Scientist: Which surface of the target, a PH domain-containing protein from Nostocaceae, does this antibody Fv cover?

Colleague: An acid-rich stretch of strand and loop, plus a neighboring helix and loop bearing aromatic and basic side chains. Structures and outcomes here are computed, with each effect judged by comparing predicted interfaces, and nothing is measured.

Scientist: The target is MKYWRIEGTYLVYIELDYDVPLQFIFTEERLSQWVQHLSEKRWGTPEVIDEFFNAASTWMIQHQKDKVFV

The starting Fv is VH: EVKLVESGGGLVQPGGSLTLSCATSGFTFSEYNMYWVRQTPEKRLEWVAYISKKGPLIYYSDAVKGRFTISRDNAKNTLFLQMSRLKSEDTAVYYCARNFRRKEFYWGQGTSVTVSS VL: DVVMTQTPLSLPVSLGDQASISCRSSQSLTFFDEDSTVHWYLQKPGQSPKLLIYKASERASGVPDRFSGSGSGTDFTLKISRVEAEDLGVYFCSQSEDGENMTFGGGTKLEIK

Predicted structure:
Amino acid sequence: MKYWRIEGTYLVYIELDYDVPLQFIFTEERLSQWVQHLSEKRWGTPEVIDEFFNAASTWMIQHQKDKVFV
Amino acid sequence: EVKLVESGGGLVQPGGSLTLSCATSGFTFSEYNMYWVRQTPEKRLEWVAYISKKGPLIYYSDAVKGRFTISRDNAKNTLFLQMSRLKSEDTAVYYCARNFRRKEFYWGQGTSVTVSS
Amino acid sequence: DVVMTQTPLSLPVSLGDQASISCRSSQSLTFFDEDSTVHWYLQKPGQSPKLLIYKASERASGVPDRFSGSGSGTDFTLKISRVEAEDLGVYFCSQSEDGENMTFGGGTKLEIK
């Protein structure tokens, strides 16, 4: 990833250390609300948002699977 | 020990220029976003400028946009504020401050700028 | 821009009193699951501001437990359970999410009656 990194349960925007708590992104509606919020940022360019969406979507799918085995 | 030490303040006439410096030590400067914040004679706090840890994200308050330039030298652990076309409204104590994530905000001791005829 | 309205401007107290300082924002500062971006500072005479409370309710290192912060949405409060002489000075609230939107309350001077 170019703009974001995963740190524990957070997706962190590298340049500003702006952290997003992935553990609360468990529905597509919540993911869409986060995408809208981030797109309002001066640094929320299409490239930054696309990378966020892909990473958060992957986490959300993996977290649902992991929830079964916890 | 974390230290932020501002310098370069002084008395200047309207329309003049001044460059402030903030020398830092006791932490890895290049990992921190940096701010200039000023305190007016009326004791109100006003944000002035912001620079991201690597430098590509730079923001200014509307009051100083086009007149002030924030920069940093990560090799020398130093933050700068170049001020031009100074106005009486710019009279303040100028603080540099560091921020790590959206959590912590640590202030320097300040340097005084007086813009007076 | 988010306007932070701080009340009262001056708060005269006797030592040992409880003190309460209010900060109100023009927009909600509790968004989604995010931690609050409201912070509190104390500026003692002749000093720079020092962080007391971050994220509305978290005490900074070395801050006594007589200081507490609370609030959400647009309404935030700093309380001092028993005022001591070392607590005198000017209190500021602030908000910032990502650096450029930082704004401050107008300050509250805590002083002896």

Numbering is sequential along each chain. HC and LC mark heavy- and light-chain residues, and unmarked residues are the target's. What does HC Arg101Ile/Arg102Lys do?

Colleague: Predicted affinity is about the same, so the start remains the working design. HC Arg101 forms salt bridges with Glu7 and Asp19, and HC Arg102 with Asp19, while neither replacement keeps a steady contact. Relief from repulsion between HC Arg101 and Arg5 may offset the loss.

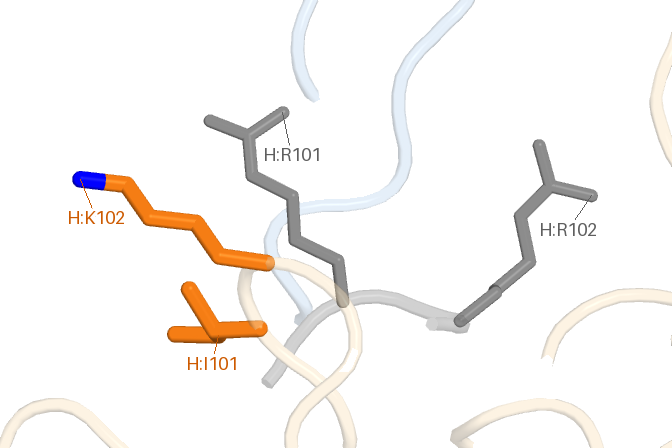
HC Arg101Ile/Arg102Lys, with old side chains gray and new ones orange; target residues, blue in close-ups, are too distant to appear here. In every panel, a dashed line is a polar contact in that particular model; only those that persist from model to model count as bonds in the text.

Scientist: And HC Phe100Arg with LC Asp33Glu?

Colleague: This mutant is predicted to bind more tightly and becomes the working design. HC Phe100 has no steady partner, whereas arginine lies against Asp17, plausibly helped by their opposite charges. LC Glu33 keeps the aspartate's contact with Phe24 and salt bridge to Arg30. The arginine is the likelier cause, though it isn't isolated.

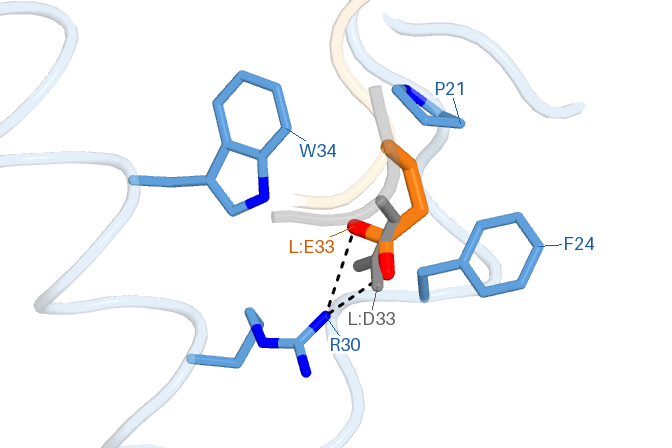
LC Asp33Glu beside Pro21, Phe24, Arg30 and Trp34.

Scientist: What about HC Arg100Thr with LC Glu34Asp?

Colleague: The calculation strongly disfavors it. In the working design, HC Arg100 meets Asp17, and LC Glu34 hydrogen-bonds to Tyr18 and His37 and pairs with Lys41. Both replacements are shorter, and threonine is uncharged, but the mutant has no reliable pose to show which matters.

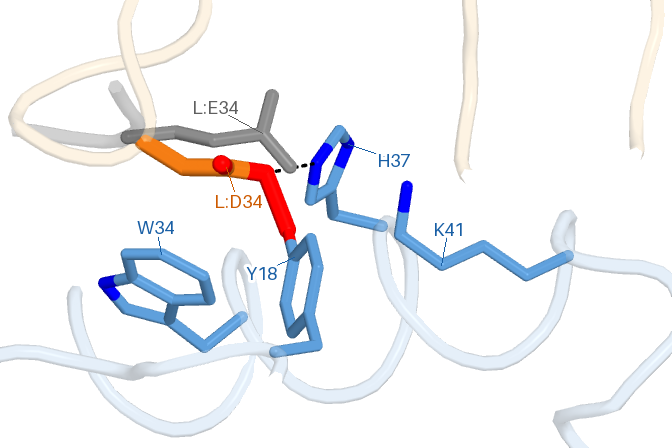
LC Glu34Asp with Tyr18, Trp34, His37 and Lys41.

Scientist: How does HC Tyr59Phe/Arg101Tyr fare?

Colleague: Predicted affinity is lower. HC Phe59 rests on Arg42 as the tyrosine does. HC Tyr101 still touches Asp17 but gives up the salt bridges to Glu7 and Asp19. Since the isoleucine mutant loses those without a net penalty, they aren't a complete explanation.

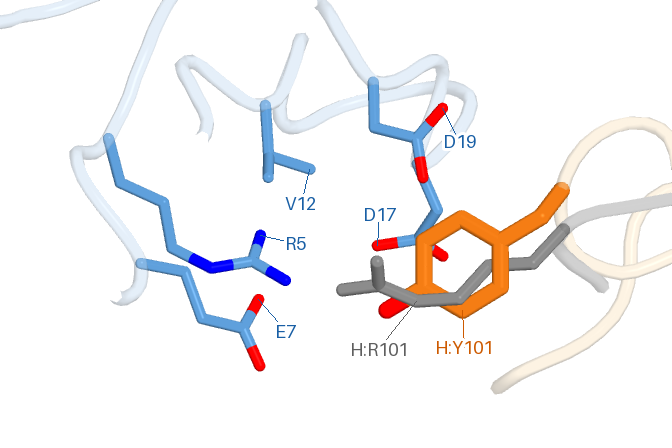
HC Arg101Tyr with Arg5, Glu7, Val12, Asp17 and Asp19.

Scientist: Suppose the light chain gains hydroxyls, with LC Phe31Tyr/Phe32Tyr?

Colleague: It is predicted to bind more weakly. On the target helix, LC 31 goes from covering Gln33, Trp34 and His37 to touching only His37, while LC 32 leaves Arg30 for Trp34 and His37. LC Glu34 also loses its hydrogen bond to Tyr18, so the added hydroxyls may unsettle the loop.

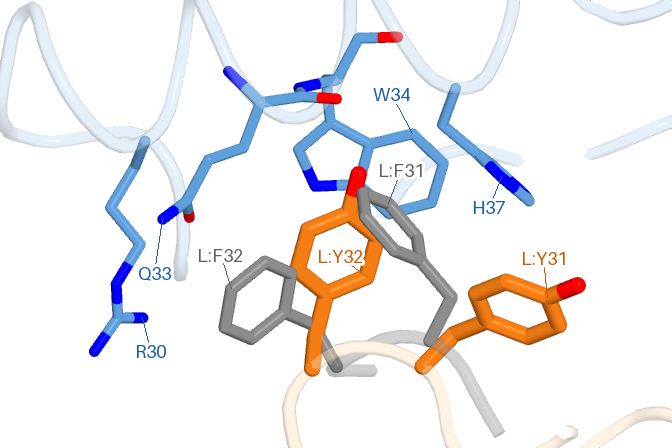
LC Phe31Tyr/Phe32Tyr with Arg30, Gln33, Trp34 and His37.

Scientist: And LC Phe32Leu/Asp98Asn?

Colleague: That pair is disfavored by the calculation. Leucine retains the ring's contacts with Arg30 and Gln33 and adds Trp34, while LC 98 shifts from Leu16 to Tyr18. Removing an acid near the basic loop could cost something, but the contacts give no clear reason.

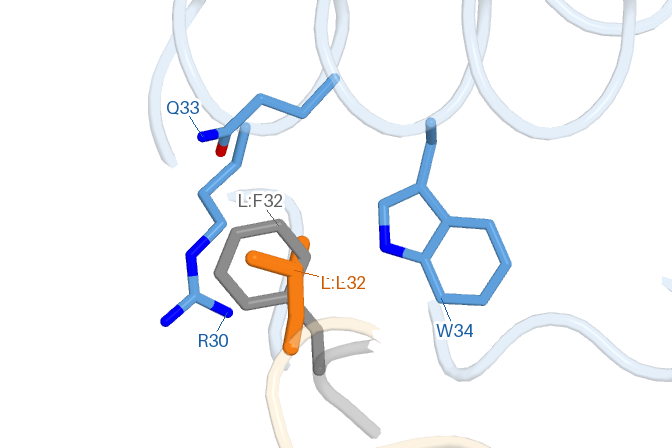
LC Phe32Leu beside Arg30, Gln33 and Trp34.

Scientist: What happens with HC Pro56Ile/Arg102Asn?

Colleague: Predicted affinity is higher, and both mutations enter the working design. HC Ile56 still lies against Glu15 and now hydrogen-bonds to it through the backbone, which has an NH that proline lacks. HC Asn102 makes no steady contact but removes a positive charge near Lys41. Either could help.

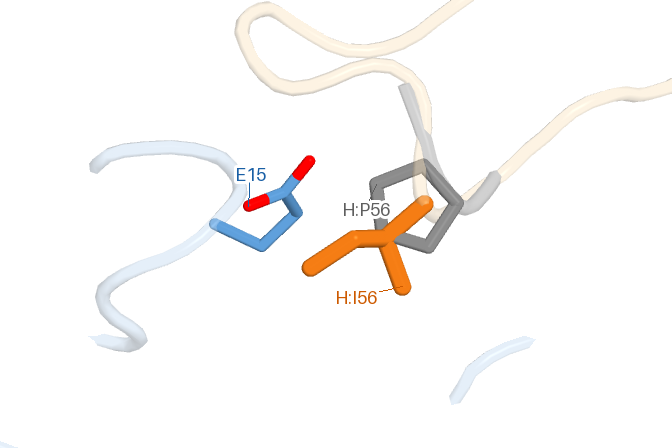
HC Pro56Ile next to Glu15.

Scientist: In the same CDR-H2 loop, what about HC Ser52Thr/Leu57Gly?

Colleague: This mutant is predicted to bind far more weakly. Threonine preserves the serine's hydrogen bond to Glu15. HC Leu57, however, covers Glu15, Leu16 and Trp43, and glycine only grazes Glu15. The backbone bonds from HC Lys54 and HC Ile56 to Glu15 vanish too, suggesting that leucine both buries surface and braces the loop.

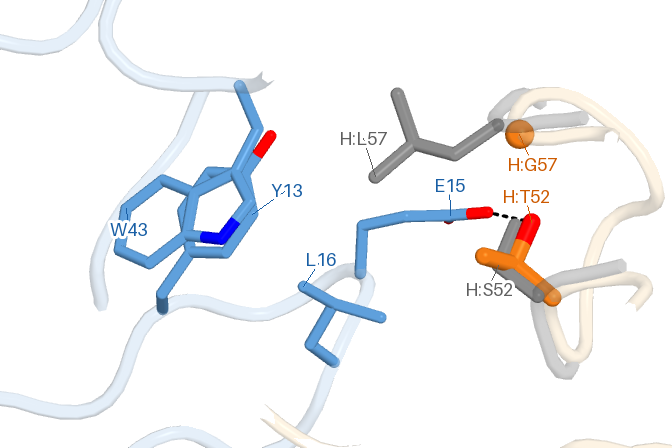
HC Ser52Thr/Leu57Gly with Tyr13, Glu15, Leu16 and Trp43.

Scientist: And HC Ile56Ser/Leu57Val?

Colleague: The calculation disfavors it. HC Ser56 keeps the backbone bond to Glu15 and trades packing for a side-chain hydrogen bond. HC Val57 reaches Leu16 but no longer Glu15 or Trp43, and LC Glu34 loses Tyr18. As with glycine, too little bulk at HC 57 is a plausible cause.

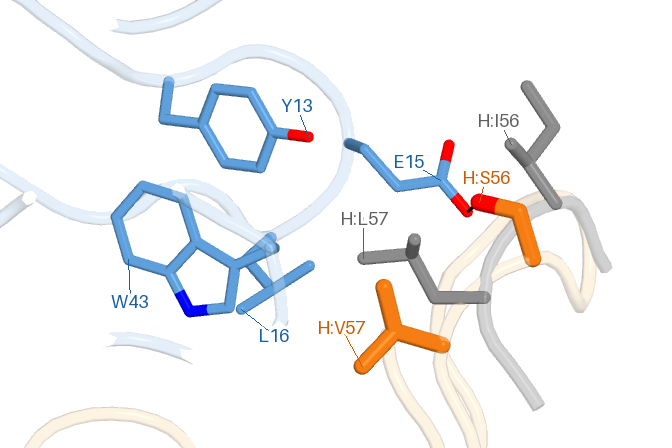
HC Ile56Ser/Leu57Val with Tyr13, Glu15, Leu16 and Trp43.

Scientist: What comes of HC Lys54Ser with LC Phe31Glu?

Colleague: Predicted affinity hardly moves, and the working design stays. Serine swaps the lysine's packing on Glu15 for a side-chain hydrogen bond and keeps the backbone one. LC Glu31 abandons the ring's contacts with Gln33, Trp34 and His37, though LC Phe32 takes up the last two. A gain and a loss may cancel.

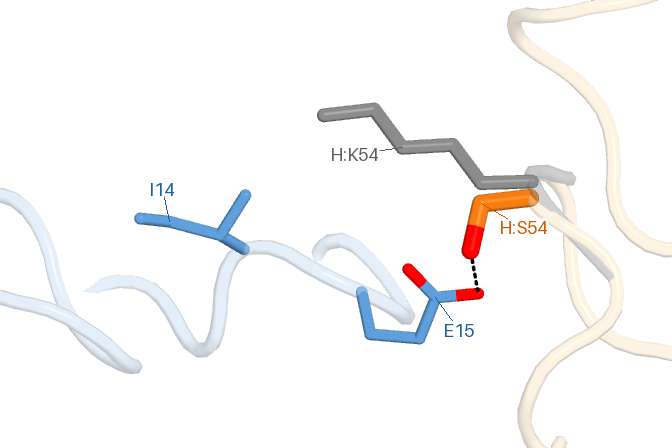
HC Lys54Ser near Ile14 and Glu15.

Scientist: And HC Glu31Ile/Lys54Ser?

Colleague: This one is favored by the calculation and becomes the working design. HC Ser54 again bonds to Glu15 through backbone and side chain, although HC Ile56 loses its backbone bond. HC 31 only brushes Asp17 before and after, but isoleucine removes a negative charge near that acid. Neither mutation appears alone, so the credit is shared.

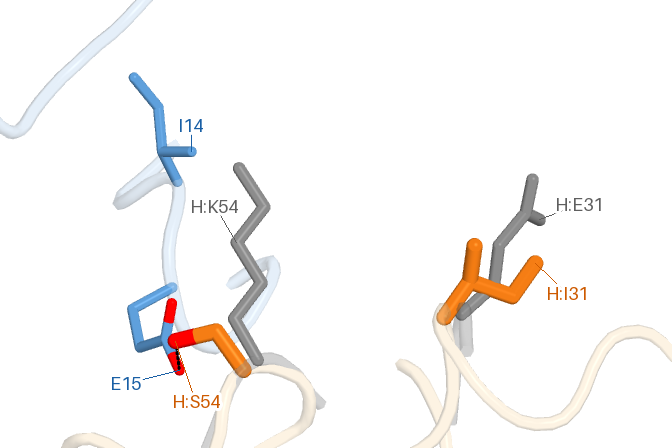
HC Glu31Ile/Lys54Ser with Ile14 and Glu15.

Scientist: How about LC Glu33Asp/Glu34Gln?

Colleague: It is predicted to bind about as well, and isn't kept. LC Asp33 loses Pro21 but preserves the salt bridge to Arg30 and hydrogen bond to Trp34. LC Gln34 still bonds to Tyr18 and His37 without pairing with Lys41, so that charge seems dispensable.

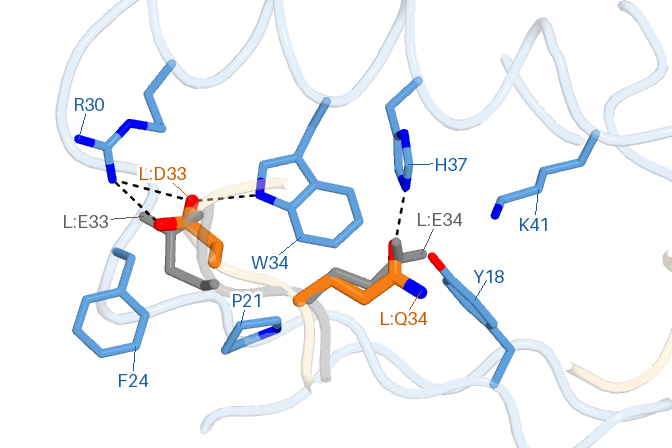
LC Glu33Asp/Glu34Gln among Tyr18, Pro21, Phe24, Arg30, Trp34, His37 and Lys41.

Scientist: What if the replacements are nonpolar, as in LC Glu34Leu/Asp98Val?

Colleague: The calculation shows no real preference, so the working design stands. LC Leu34 exchanges the polar bonds to Tyr18, His37 and Lys41 for packing against Pro21 and Trp34. LC Val98 settles on Leu16 and Tyr18, where aspartate only skims Leu16 and Trp43. Hydrophobic contact may compensate for the lost bonds.

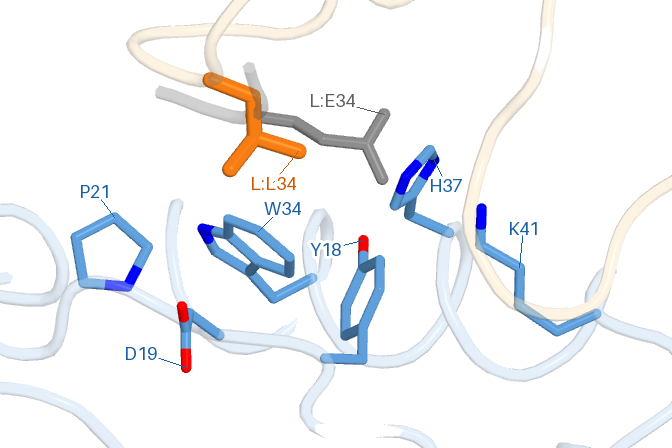
LC Glu34Leu with Tyr18, Asp19, Pro21, Trp34, His37 and Lys41.

Scientist: And LC Glu33Asp/Asn101Asp?

Colleague: Predicted affinity is essentially unchanged, and neither is carried forward. LC Asp33 keeps Phe24 and the Arg30 salt bridge but loses Pro21 and the hydrogen bond to Trp34. At LC 101, a hydrogen bond to Arg42 becomes a salt bridge, with no evident net benefit.

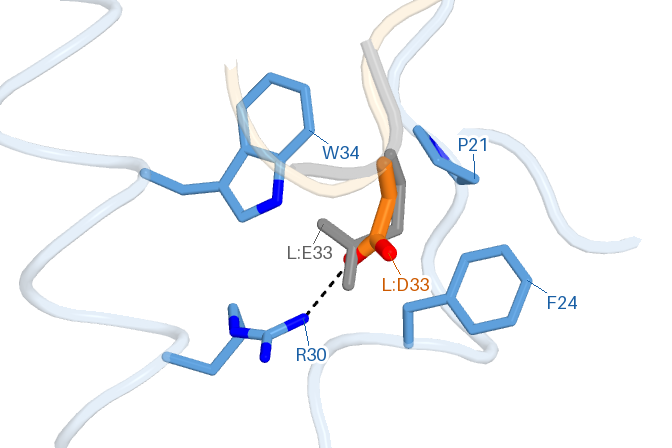
LC Glu33Asp beside Pro21, Phe24, Arg30 and Trp34.

Scientist: What does LC Phe32Leu/Glu34Tyr give?

Colleague: Much the same predicted affinity, leaving the working design in place. LC Leu32 holds Arg30 but lets go of Gln33. LC Tyr34 drops the glutamate's polar bonds and lies on Pro21 and Phe24, which LC Glu33 vacates. One contact apparently substitutes for another.

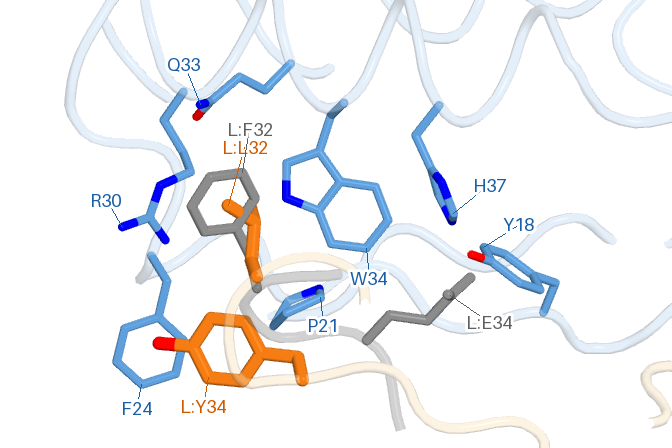
LC Phe32Leu/Glu34Tyr with Tyr18, Pro21, Phe24, Arg30, Gln33, Trp34 and His37.

Scientist: And HC Ile56His with LC Glu33Tyr?

Colleague: The mutant is predicted to bind more weakly. Histidine scarcely reaches Glu15, where isoleucine packs. LC Tyr33 keeps Phe24 but loses Pro21, the Trp34 hydrogen bond and the Arg30 salt bridge. Both acids at LC 33 preserve that bridge, so the charge probably matters, though histidine may share the blame.

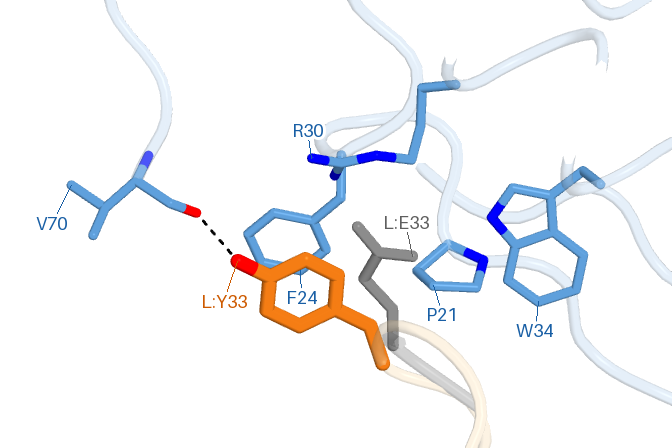
LC Glu33Tyr with Pro21, Phe24, Arg30, Trp34 and Val70.

Scientist: Which design comes out best overall?

Colleague: The one carrying HC Glu31Ile/Lys54Ser/Pro56Ile/Phe100Arg/Arg102Asn and LC Asp33Glu. It is predicted to bind far more tightly than the start, with moderate confidence in the modelled interface.

Its sequence is VH: EVKLVESGGGLVQPGGSLTLSCATSGFTFSIYNMYWVRQTPEKRLEWVAYISKSGILIYYSDAVKGRFTISRDNAKNTLFLQMSRLKSEDTAVYYCARNRRNKEFYWGQGTSVTVSS VL: DVVMTQTPLSLPVSLGDQASISCRSSQSLTFFEEDSTVHWYLQKPGQSPKLLIYKASERASGVPDRFSGSGSGTDFTLKISRVEAEDLGVYFCSQSEDGENMTFGGGTKLEIK

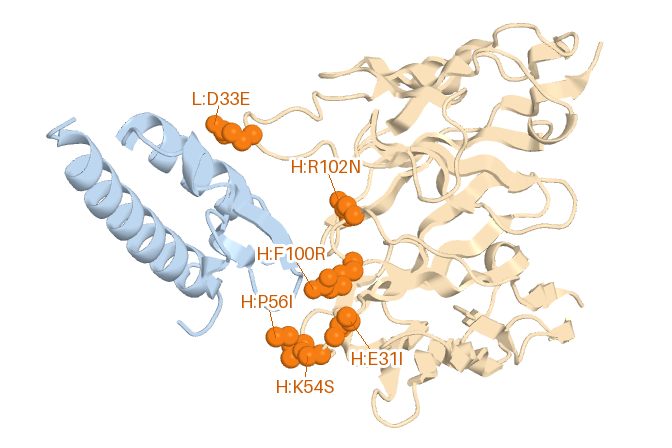
The final complex, with the target pale blue, the binder pale orange and side chains differing from the start as orange spheres.

Scientist: So what does this target want from a binder?

Colleague: With the caution that every mutation comes paired, the predictions favor a heavy chain that surrounds Glu15 and Leu16: hydroxyls at HC 52 and 54, isoleucine at HC 56 and a full-length leucine at HC 57. They also favor positive charge toward Asp17, from HC Lys53 and HC Arg100, and neutral residues at HC 31 and 102.

On the light chain, they favor an acid of either length at LC 33 facing Arg30, and phenylalanine over tyrosine at LC 31 and 32 along the helix. LC Glu97, LC Glu100 and LC Asn101 meet Lys41 and Arg42, while LC 34 accepts glutamate, glutamine, leucine or tyrosine. The changes to avoid, by these predictions, are shrinking HC 57, putting tyrosine in place of the acid at LC 33, and shortening HC 100 and LC 34 together.